# Reading the interface between a minibinder and a DUF7674 protein

We begin with an 89-residue minibinder that lays its second and third helices, and the loop between them, against a DUF7674 domain-containing protein. Every complex we discuss is modeled, and every binding outcome is a prediction, with nothing measured.

Here is the target: MAGHLADRLAAGDASEFDAAFDFIEHLIVHGDPYVSQLGVIGHLEGMQMHTVTSRGVDPEAFRPWLRPLSAKYWEAISRFWELGTPIPHIQPG

And here is the starting design: MSIEEFVKLVVEQLKKDGVEFDEKESEEELLRLFRLRAAQLAENKNPPPPGYFPGVSENSSPEELEQAVKDVAYRARPVAKRLKERRAQ

Predicted starting complex, target first:
């Protein structure tokens, strides 16, 4: 997912982004802890990585599209790598 | 592949990328972080397979493993920077 969205963003085409970020948020809201960790951390973390930057895309370009819980996980993933802070389980609502 | 083996690949990738860092301290901190993440996943009733970075398994192709090592090496640069800055104090 991350590579595809980076390719679309580099081409100036964000037409899939609402659906993509709604899907990620849906996994957080409706997934059990296992599904939410695999889907959310796998997808969101991948958007911060070499797969994205190798396409000339700044991961910060995804930030305006993050839904509320996705944004909290995005920041938690960033703190994990930057500070060594554990990624918490973030409850919906 | 074990977490220890994967972290060694990541350290080698940081060197290939030209990152200036303390190899021993960075390897130790990366091991701590991955073991911490593995422990958090083990608390779930249906944890993903242990020992690898998420999305990478013994069934991963060489190309998938290479991409995962590049991804993690990129994302690990703040770890290397933080430890280098601490040492420079």
């Amino acid at each position: 997912m991350a590579g595809h969205l980076a390719d679309r963003l580099a081409a100036g085409d964000a037409s899939e982004f609402d659906a993509a970020f709604d899907f990620i948020e849906h996994l957080i809201v409706h997934g059990d802890p296992y599904v939410s960790q695999l889907g959310v951390i796998g997808h969101l973390e991948g958007m911060q990585m070499h797969t994205v930057t190798s396409r000339g895309v700044d991961p910060e370009a995804f930030r305006p599209w993050l839904r509320p819980l996705s944004a909290k996980y995005w920041e938690a993933i960033s703190r994990f790598w930057e500070l060594g802070t554990p990624i918490p389980h973030i409850q919906p609502g | 592949m074990s977490i220890e083996e994967f972290v060694k690949l990541v350290v080698e990738q940081l060197k290939k990328d030209g990152v200036e860092f303390d190899e021993k301290e960075s390897e130790e901190e990366l091991l701590r972080l991955f073991r911490l993440r593995a422990a958090q996943l083990a608390e779930n009733k249906n944890p993903p397979p242990p020992g690898y970075f998420p999305g990478v398994s013994e069934n991963s192709s060489p190309e998938e493993l290479e991409q995962a090592v590049k991804d993690v090496a990129y994302r690990a640069r703040p770890v290397a920077k933080r430890l280098k800055e601490r040492r420079a104090q």

On binder helix 2, Leu33, Phe34 and Leu36 cover target Phe80, Trp81 and Pro86, while Arg37 forms a salt bridge with target Glu45. The loop reaches target Tyr34. On helix 3, Gln67, Asp71 and Tyr74 gather around target Met49, His50 and Thr51, and Arg75 pairs with target Glu82. Each trial modifies the best design so far, which we call the parent sequence.

## Along the two helices

Our first trial puts valine in place of Ser26, which has no steady target contact, and glutamine in place of Leu36, which rests on target Pro86. With these substitutions, the binder may well bind more avidly, the prediction says, and this becomes the parent sequence.

Gln36 still meets target Pro86, and Val26 stays out of contact. Binder Pro49 picks up target Tyr34, while Arg75 loses its salt bridge. These contacts don't readily explain the gain.

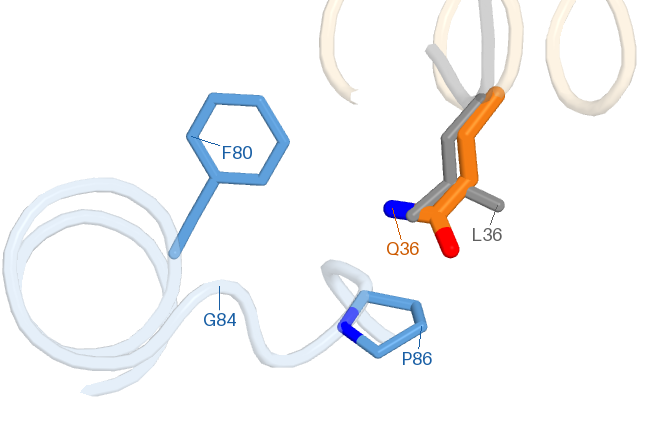
Glutamine in place of Leu36 near target Phe80, Gly84 and Pro86, with the old side chain gray, the new one orange and target residues blue. Each close-up shows one of several predicted models, with close polar atoms joined by dashes; a bond that most other predictions lack is treated as absent in the text.

Next comes methionine in place of Leu41, which touches target Gln37, with glutamine in place of Tyr74, which lies across target Met49, His50 and Thr53. This variant probably binds less strongly than the parent sequence, as modeled.

Met41 preserves the old contact. Gln74 touches target His50 and hydrogen-bonds to its backbone, but gives up the other two residues. A polar bond may be poor compensation for a broad ring.

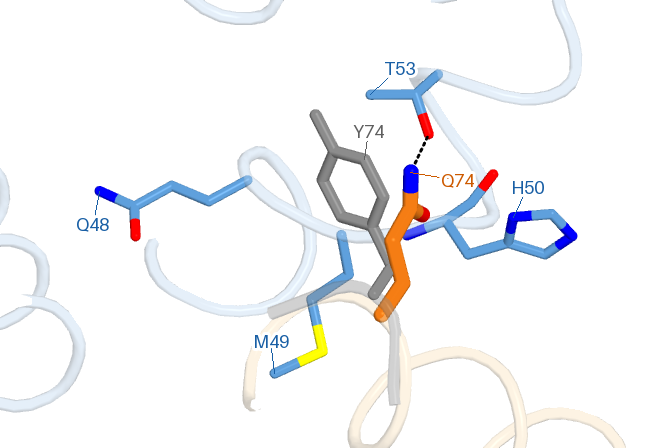
Glutamine in place of Tyr74, with target Gln48, Met49, His50 and Thr53.

Now take serine in place of Gln40, which hydrogen-bonds to the backbone of target Ile87, and glutamate in place of Tyr74, on that same patch around target Met49. The predicted affinity trails that of the parent sequence.

Ser40 keeps the backbone bond, but Glu74 finds no lasting partner, and several loop contacts disappear. Trading the ring for a water-loving carboxylate looks the likelier cost.

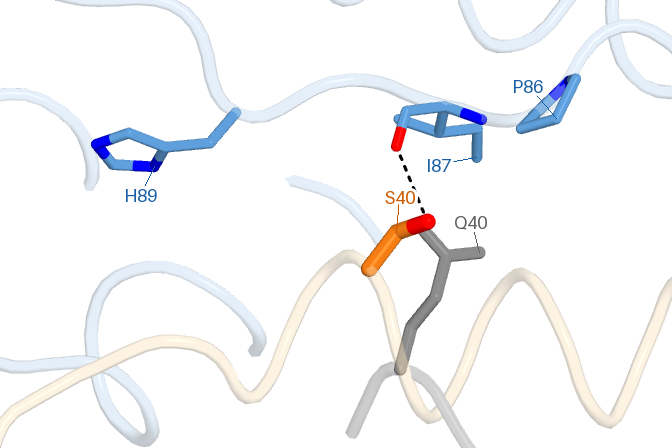
Serine in place of Gln40, beside target Pro86, Ile87 and His89.

The following trial puts leucine back in place of Gln36, against target Pro86, and glutamine in place of Glu43, which grazes target His89. This variant is predicted to gain affinity, and we carry both substitutions forward.

Leu36 sits on target Pro86, Gln43 has no steady contact, and Arg75 recovers its bridge to target Glu82. Leucine suits a nonpolar proline ring, but our first trial improves while removing it, so we cannot simply credit its return.

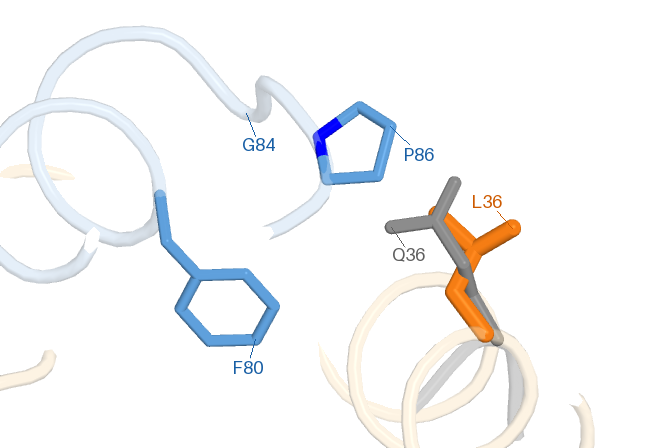
Leucine in place of Gln36, with target Phe80, Gly84 and Pro86.

## The face of helix 3

Consider aspartate in place of Ser57, a loop residue without a steady target partner, and alanine in place of Pro78, which leans on target Glu82. Relative to the parent sequence, the pair seems to favor complex formation in the model, so we keep both.

Asp57 remains unengaged, while Ala78 touches both Trp81 and Glu82 of the target. Alanine also supplies the backbone NH that proline lacks, which may steady the helix, though the two substitutions are not tested separately.

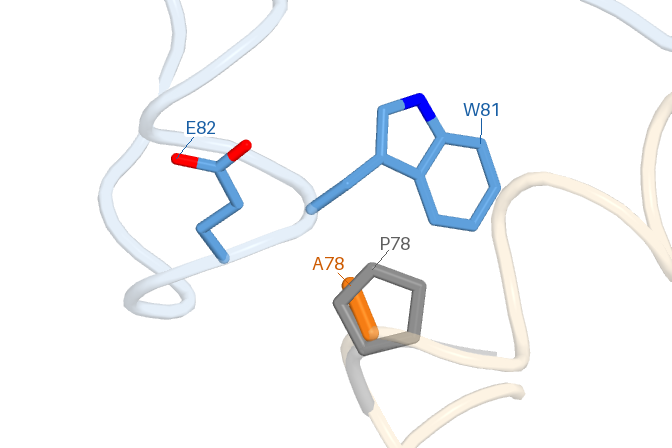
Alanine in place of Pro78, next to target Trp81 and Glu82.

We then try glutamate in place of both Gln67, which hydrogen-bonds to target His50 and Thr51, and Tyr74, which now covers target Gln48, Met49, His50 and Thr53. Carrying these, the modeled complex appears far less stable than with the parent sequence.

Both glutamates only brush the target, and binder Asp71 loses a hydrogen bond to target Thr51. Besides sacrificing packing, the pair may crowd too much negative charge around that aspartate.

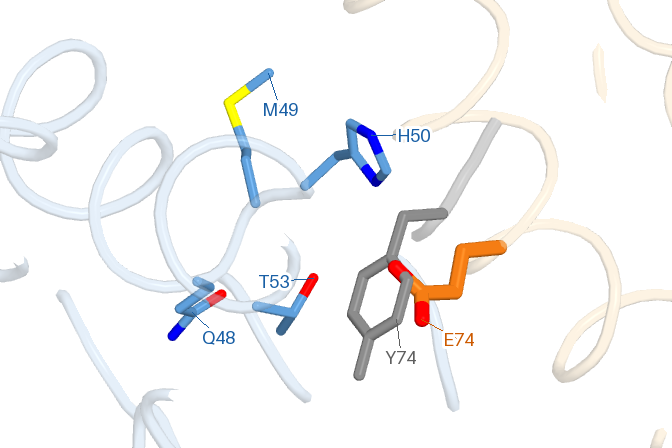
Glutamate in place of Tyr74, with target Gln48, Met49, His50 and Thr53.

## The polar side chains of helix 2

Here we have lysine in place of Glu29, which skims target Gly84, and leucine in place of Gln40, the partner of target Ile87. With these, the binder may well bind much less avidly, according to the prediction.

The model cannot place this binder reliably, so we have no new contacts to read. Leucine's side chain cannot make glutamine's hydrogen bond, but the charge reversal could matter too.

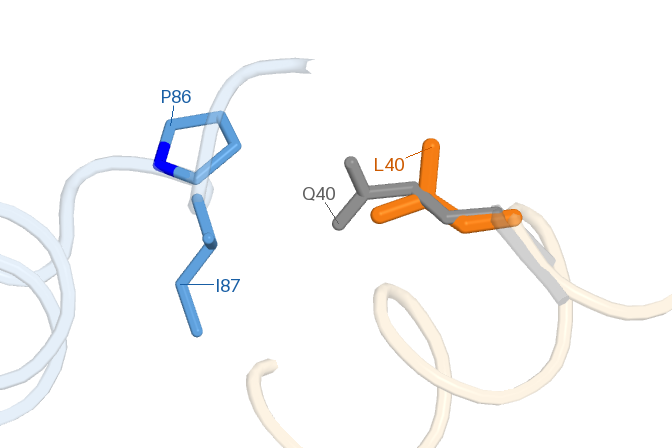
Leucine in place of Gln40, laid onto the pose of the parent sequence near target Pro86 and Ile87.

What about glutamate in place of Arg37, which contacts target Glu45 and Phe80, together with arginine in place of Tyr74, over target Met49 and its neighbors? This variant probably binds far less strongly, by the computation.

Again, no trustworthy arrangement emerges. We can infer that Glu37 would face target Glu45, turning attraction into repulsion just as helix 3 loses its tyrosine ring.

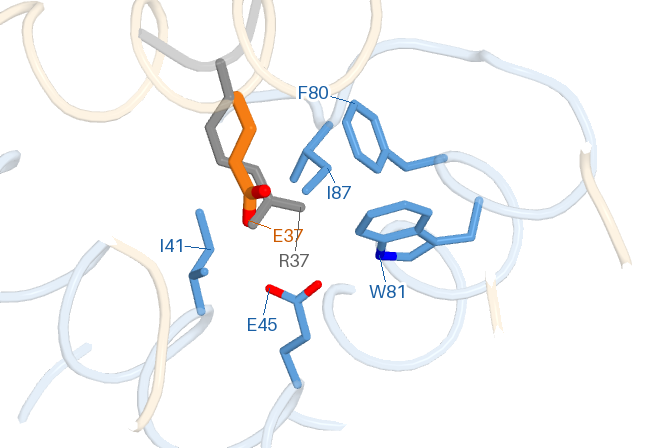
Glutamate in place of Arg37, among target Ile41, Glu45, Phe80, Trp81 and Ile87.

## Around target Tyr34 and Gln37

Next is phenylalanine in place of Leu41, lightly touching target Gln37 and Ile41, and glycine in place of Ala78, against target Trp81 and Glu82. The computed affinity falls far behind that of the parent sequence.

Phe41 makes fuller contact with both its neighbors, but Gly78 lets go of the target. Glycine removes a methyl group and tends to loosen helices, which may outweigh anything the new ring adds.

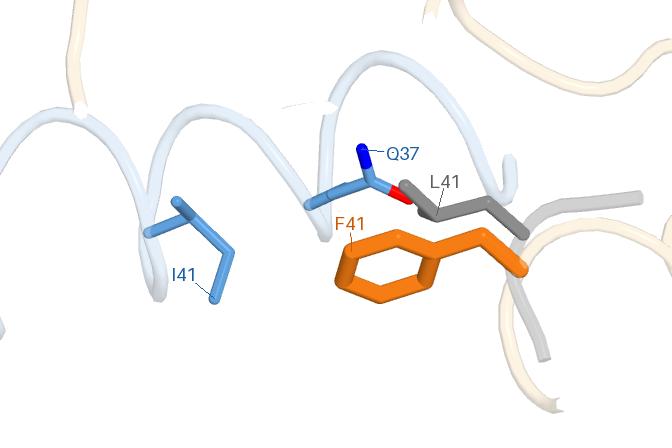
Phenylalanine in place of binder Leu41, with target Gln37 and Ile41.

Now we put leucine in place of Pro48, which just reaches target Tyr34, and valine in place of Tyr74, on its four-residue patch. The variant is expected to lose a great deal of affinity.

Leu48 nestles against target Tyr34, Gln37, Leu38 and Ile41, but Val74 is disengaged, the binder shifts, and Lys70 leaves target His50. Extra loop contacts apparently cannot make up for a disturbed helix 3.

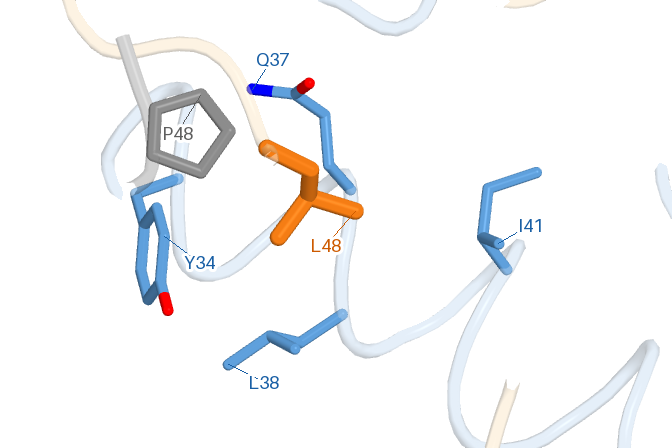
Leucine in place of Pro48, with target Tyr34, Gln37, Leu38 and Ile41.

## From target Pro86 across to Met49

This trial takes isoleucine in place of Leu33, which contacts target Phe80 and Gly84, and serine in place of Leu36, on target Pro86. Relative to the parent sequence, they are predicted to disfavor complex formation.

Ile33 retains only target Phe80, Ser36 makes no steady contact, and binder Arg32 loses its bond to target Gly84. Thinner nonpolar coverage is a plausible cause.

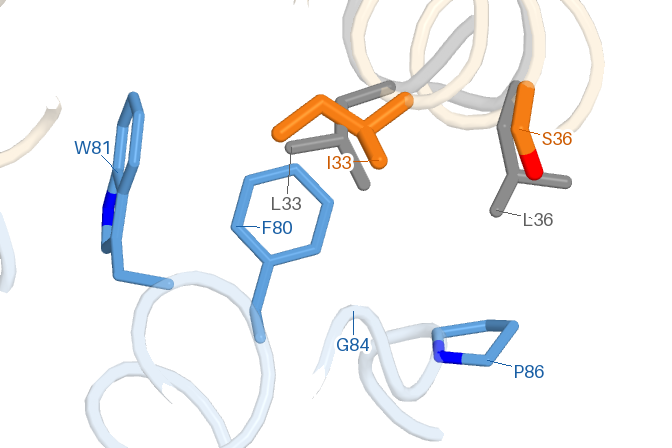
Isoleucine in place of Leu33 and serine in place of Leu36, near target Phe80, Trp81, Gly84 and Pro86.

We turn to serine in place of Arg32, which bonds to the backbone of target Gly84, and glutamine in place of Arg75, which engages target Gln48, Met49, Trp81 and Glu82. Carrying these, the computed complex appears less stable.

Gln75 still hydrogen-bonds to target Gln48 and lies against target Met49 and Trp81. But it cannot form the salt bridge, and Ser32 drops the backbone bond, so either missing link could account for the decline.

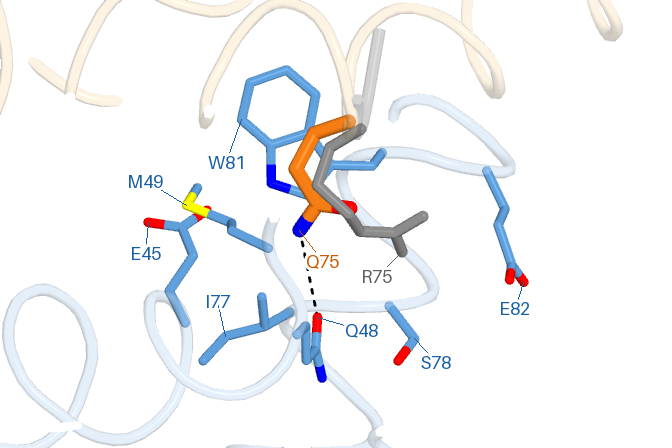
Glutamine in place of Arg75, with target residues including Gln48, Met49, Trp81 and Glu82.

Then comes valine in place of Pro49, which rests on target Tyr34, and leucine in place of Tyr74, over target Met49 and His50. With these, the modeled binder may well bind far less avidly.

Neither newcomer holds a contact, the binder moves, and Gln67 loses both hydrogen bonds. Hydrophobicity alone seems insufficient, and the shapes of the original rings probably matter.

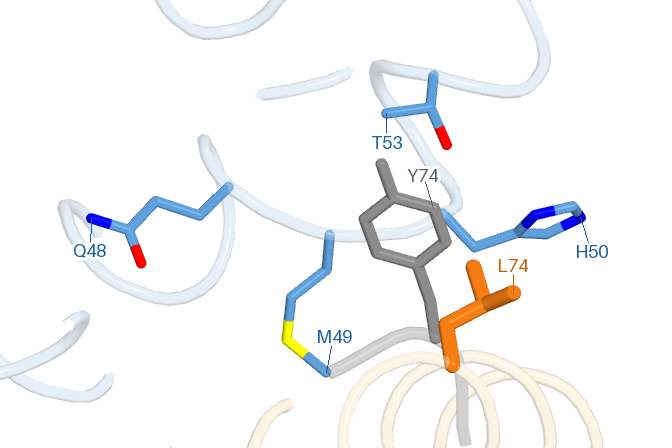
Leucine in place of Tyr74, with target Gln48, Met49, His50 and Thr53.

Suppose we use tryptophan in place of Arg37 and serine in place of Arg75, the respective partners of target Glu45 and Glu82. This variant probably binds much less strongly, the model suggests.

Trp37 contacts only target Ile41, and Ser75 only target Trp81. Both salt bridges are gone, along with much of the packing from the arginines' long stems, which likely explains the drop.

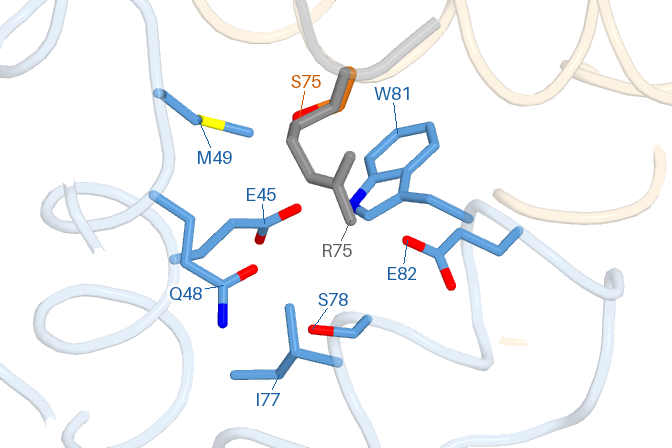
Serine in place of Arg75, with target residues including Gln48, Met49, Trp81 and Glu82.

## Around target Ile87 and His50

Another trial sets histidine in place of Gln40, bonded to target Ile87, and tyrosine in place of Gln67, bonded to target His50 and Thr51. The expected affinity trails that of the parent sequence by a wide margin.

Both rings make only glancing contact, and those hydrogen bonds vanish. Presumably they cannot position their polar atoms as flexible glutamine does.

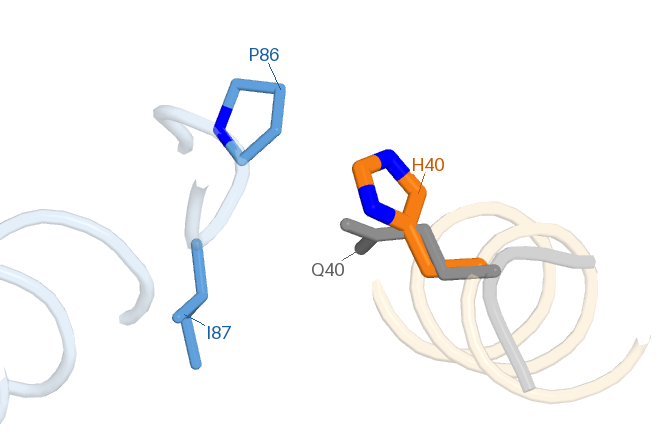
Histidine in place of Gln40, beside target Pro86 and Ile87.

Now consider phenylalanine in place of Tyr74, which spans target Gln48, Met49, His50 and Thr53, and leucine in place of Ala78, beside target Trp81 and Glu82. This variant suffers a large loss of predicted affinity.

Phe74 keeps all but target Gln48. Leu78 scarcely meets its neighbors, Arg75 loses its salt bridge, and Val79 leaves target Trp81. Leucine may be too bulky here, although we cannot rule out a role for tyrosine's hydroxyl.

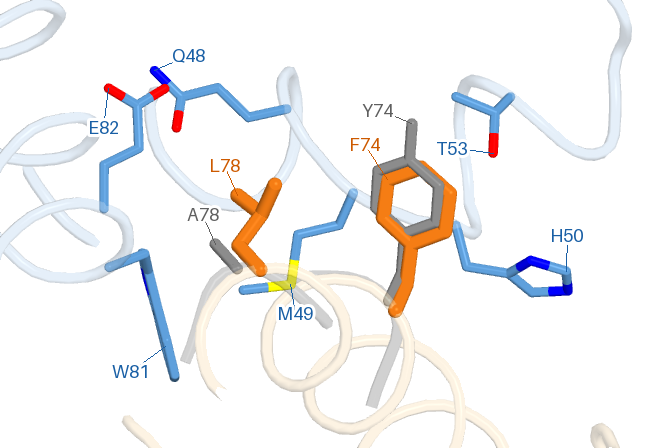
Phenylalanine in place of Tyr74 and leucine in place of Ala78, with target Gln48, Met49, His50, Thr53, Trp81 and Glu82.

## The whole interface

Our best design carries valine in place of Ser26, glutamine in place of Glu43, aspartate in place of Ser57 and alanine in place of Pro78. It is predicted to bind far better than the start, with moderate confidence in its modeled interface.

Its sequence is: MSIEEFVKLVVEQLKKDGVEFDEKEVEEELLRLFRLRAAQLAQNKNPPPPGYFPGVDENSSPEELEQAVKDVAYRARAVAKRLKERRAQ

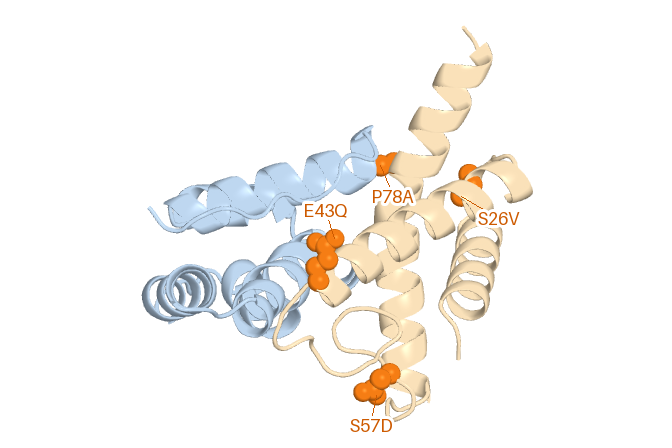
The final complex, with the target pale blue, the binder pale orange and side chains that differ from the start as orange spheres.

So what does this target want? Since substitutions come in pairs, our reading of each position is an inference. On helix 3, the predictions favor tyrosine at 74 over target Met49 and His50, with Gln67 and Asp71 hydrogen-bonding nearby, arginine at 75 for target Glu82, and a small alanine at 78 against target Trp81. On helix 2, they favor leucines at 33 and 36 over target Phe80 and Pro86, arginine at 37 for target Glu45, and Arg32 and Gln40 reaching the target's backbone.

They argue against acids at 37, 67 or 74, against giving up the tyrosine ring or the salt bridges, and against either glycine or bulk at 78. Added contacts near target Gln37 are not predicted to rescue a design that lets go along helix 3.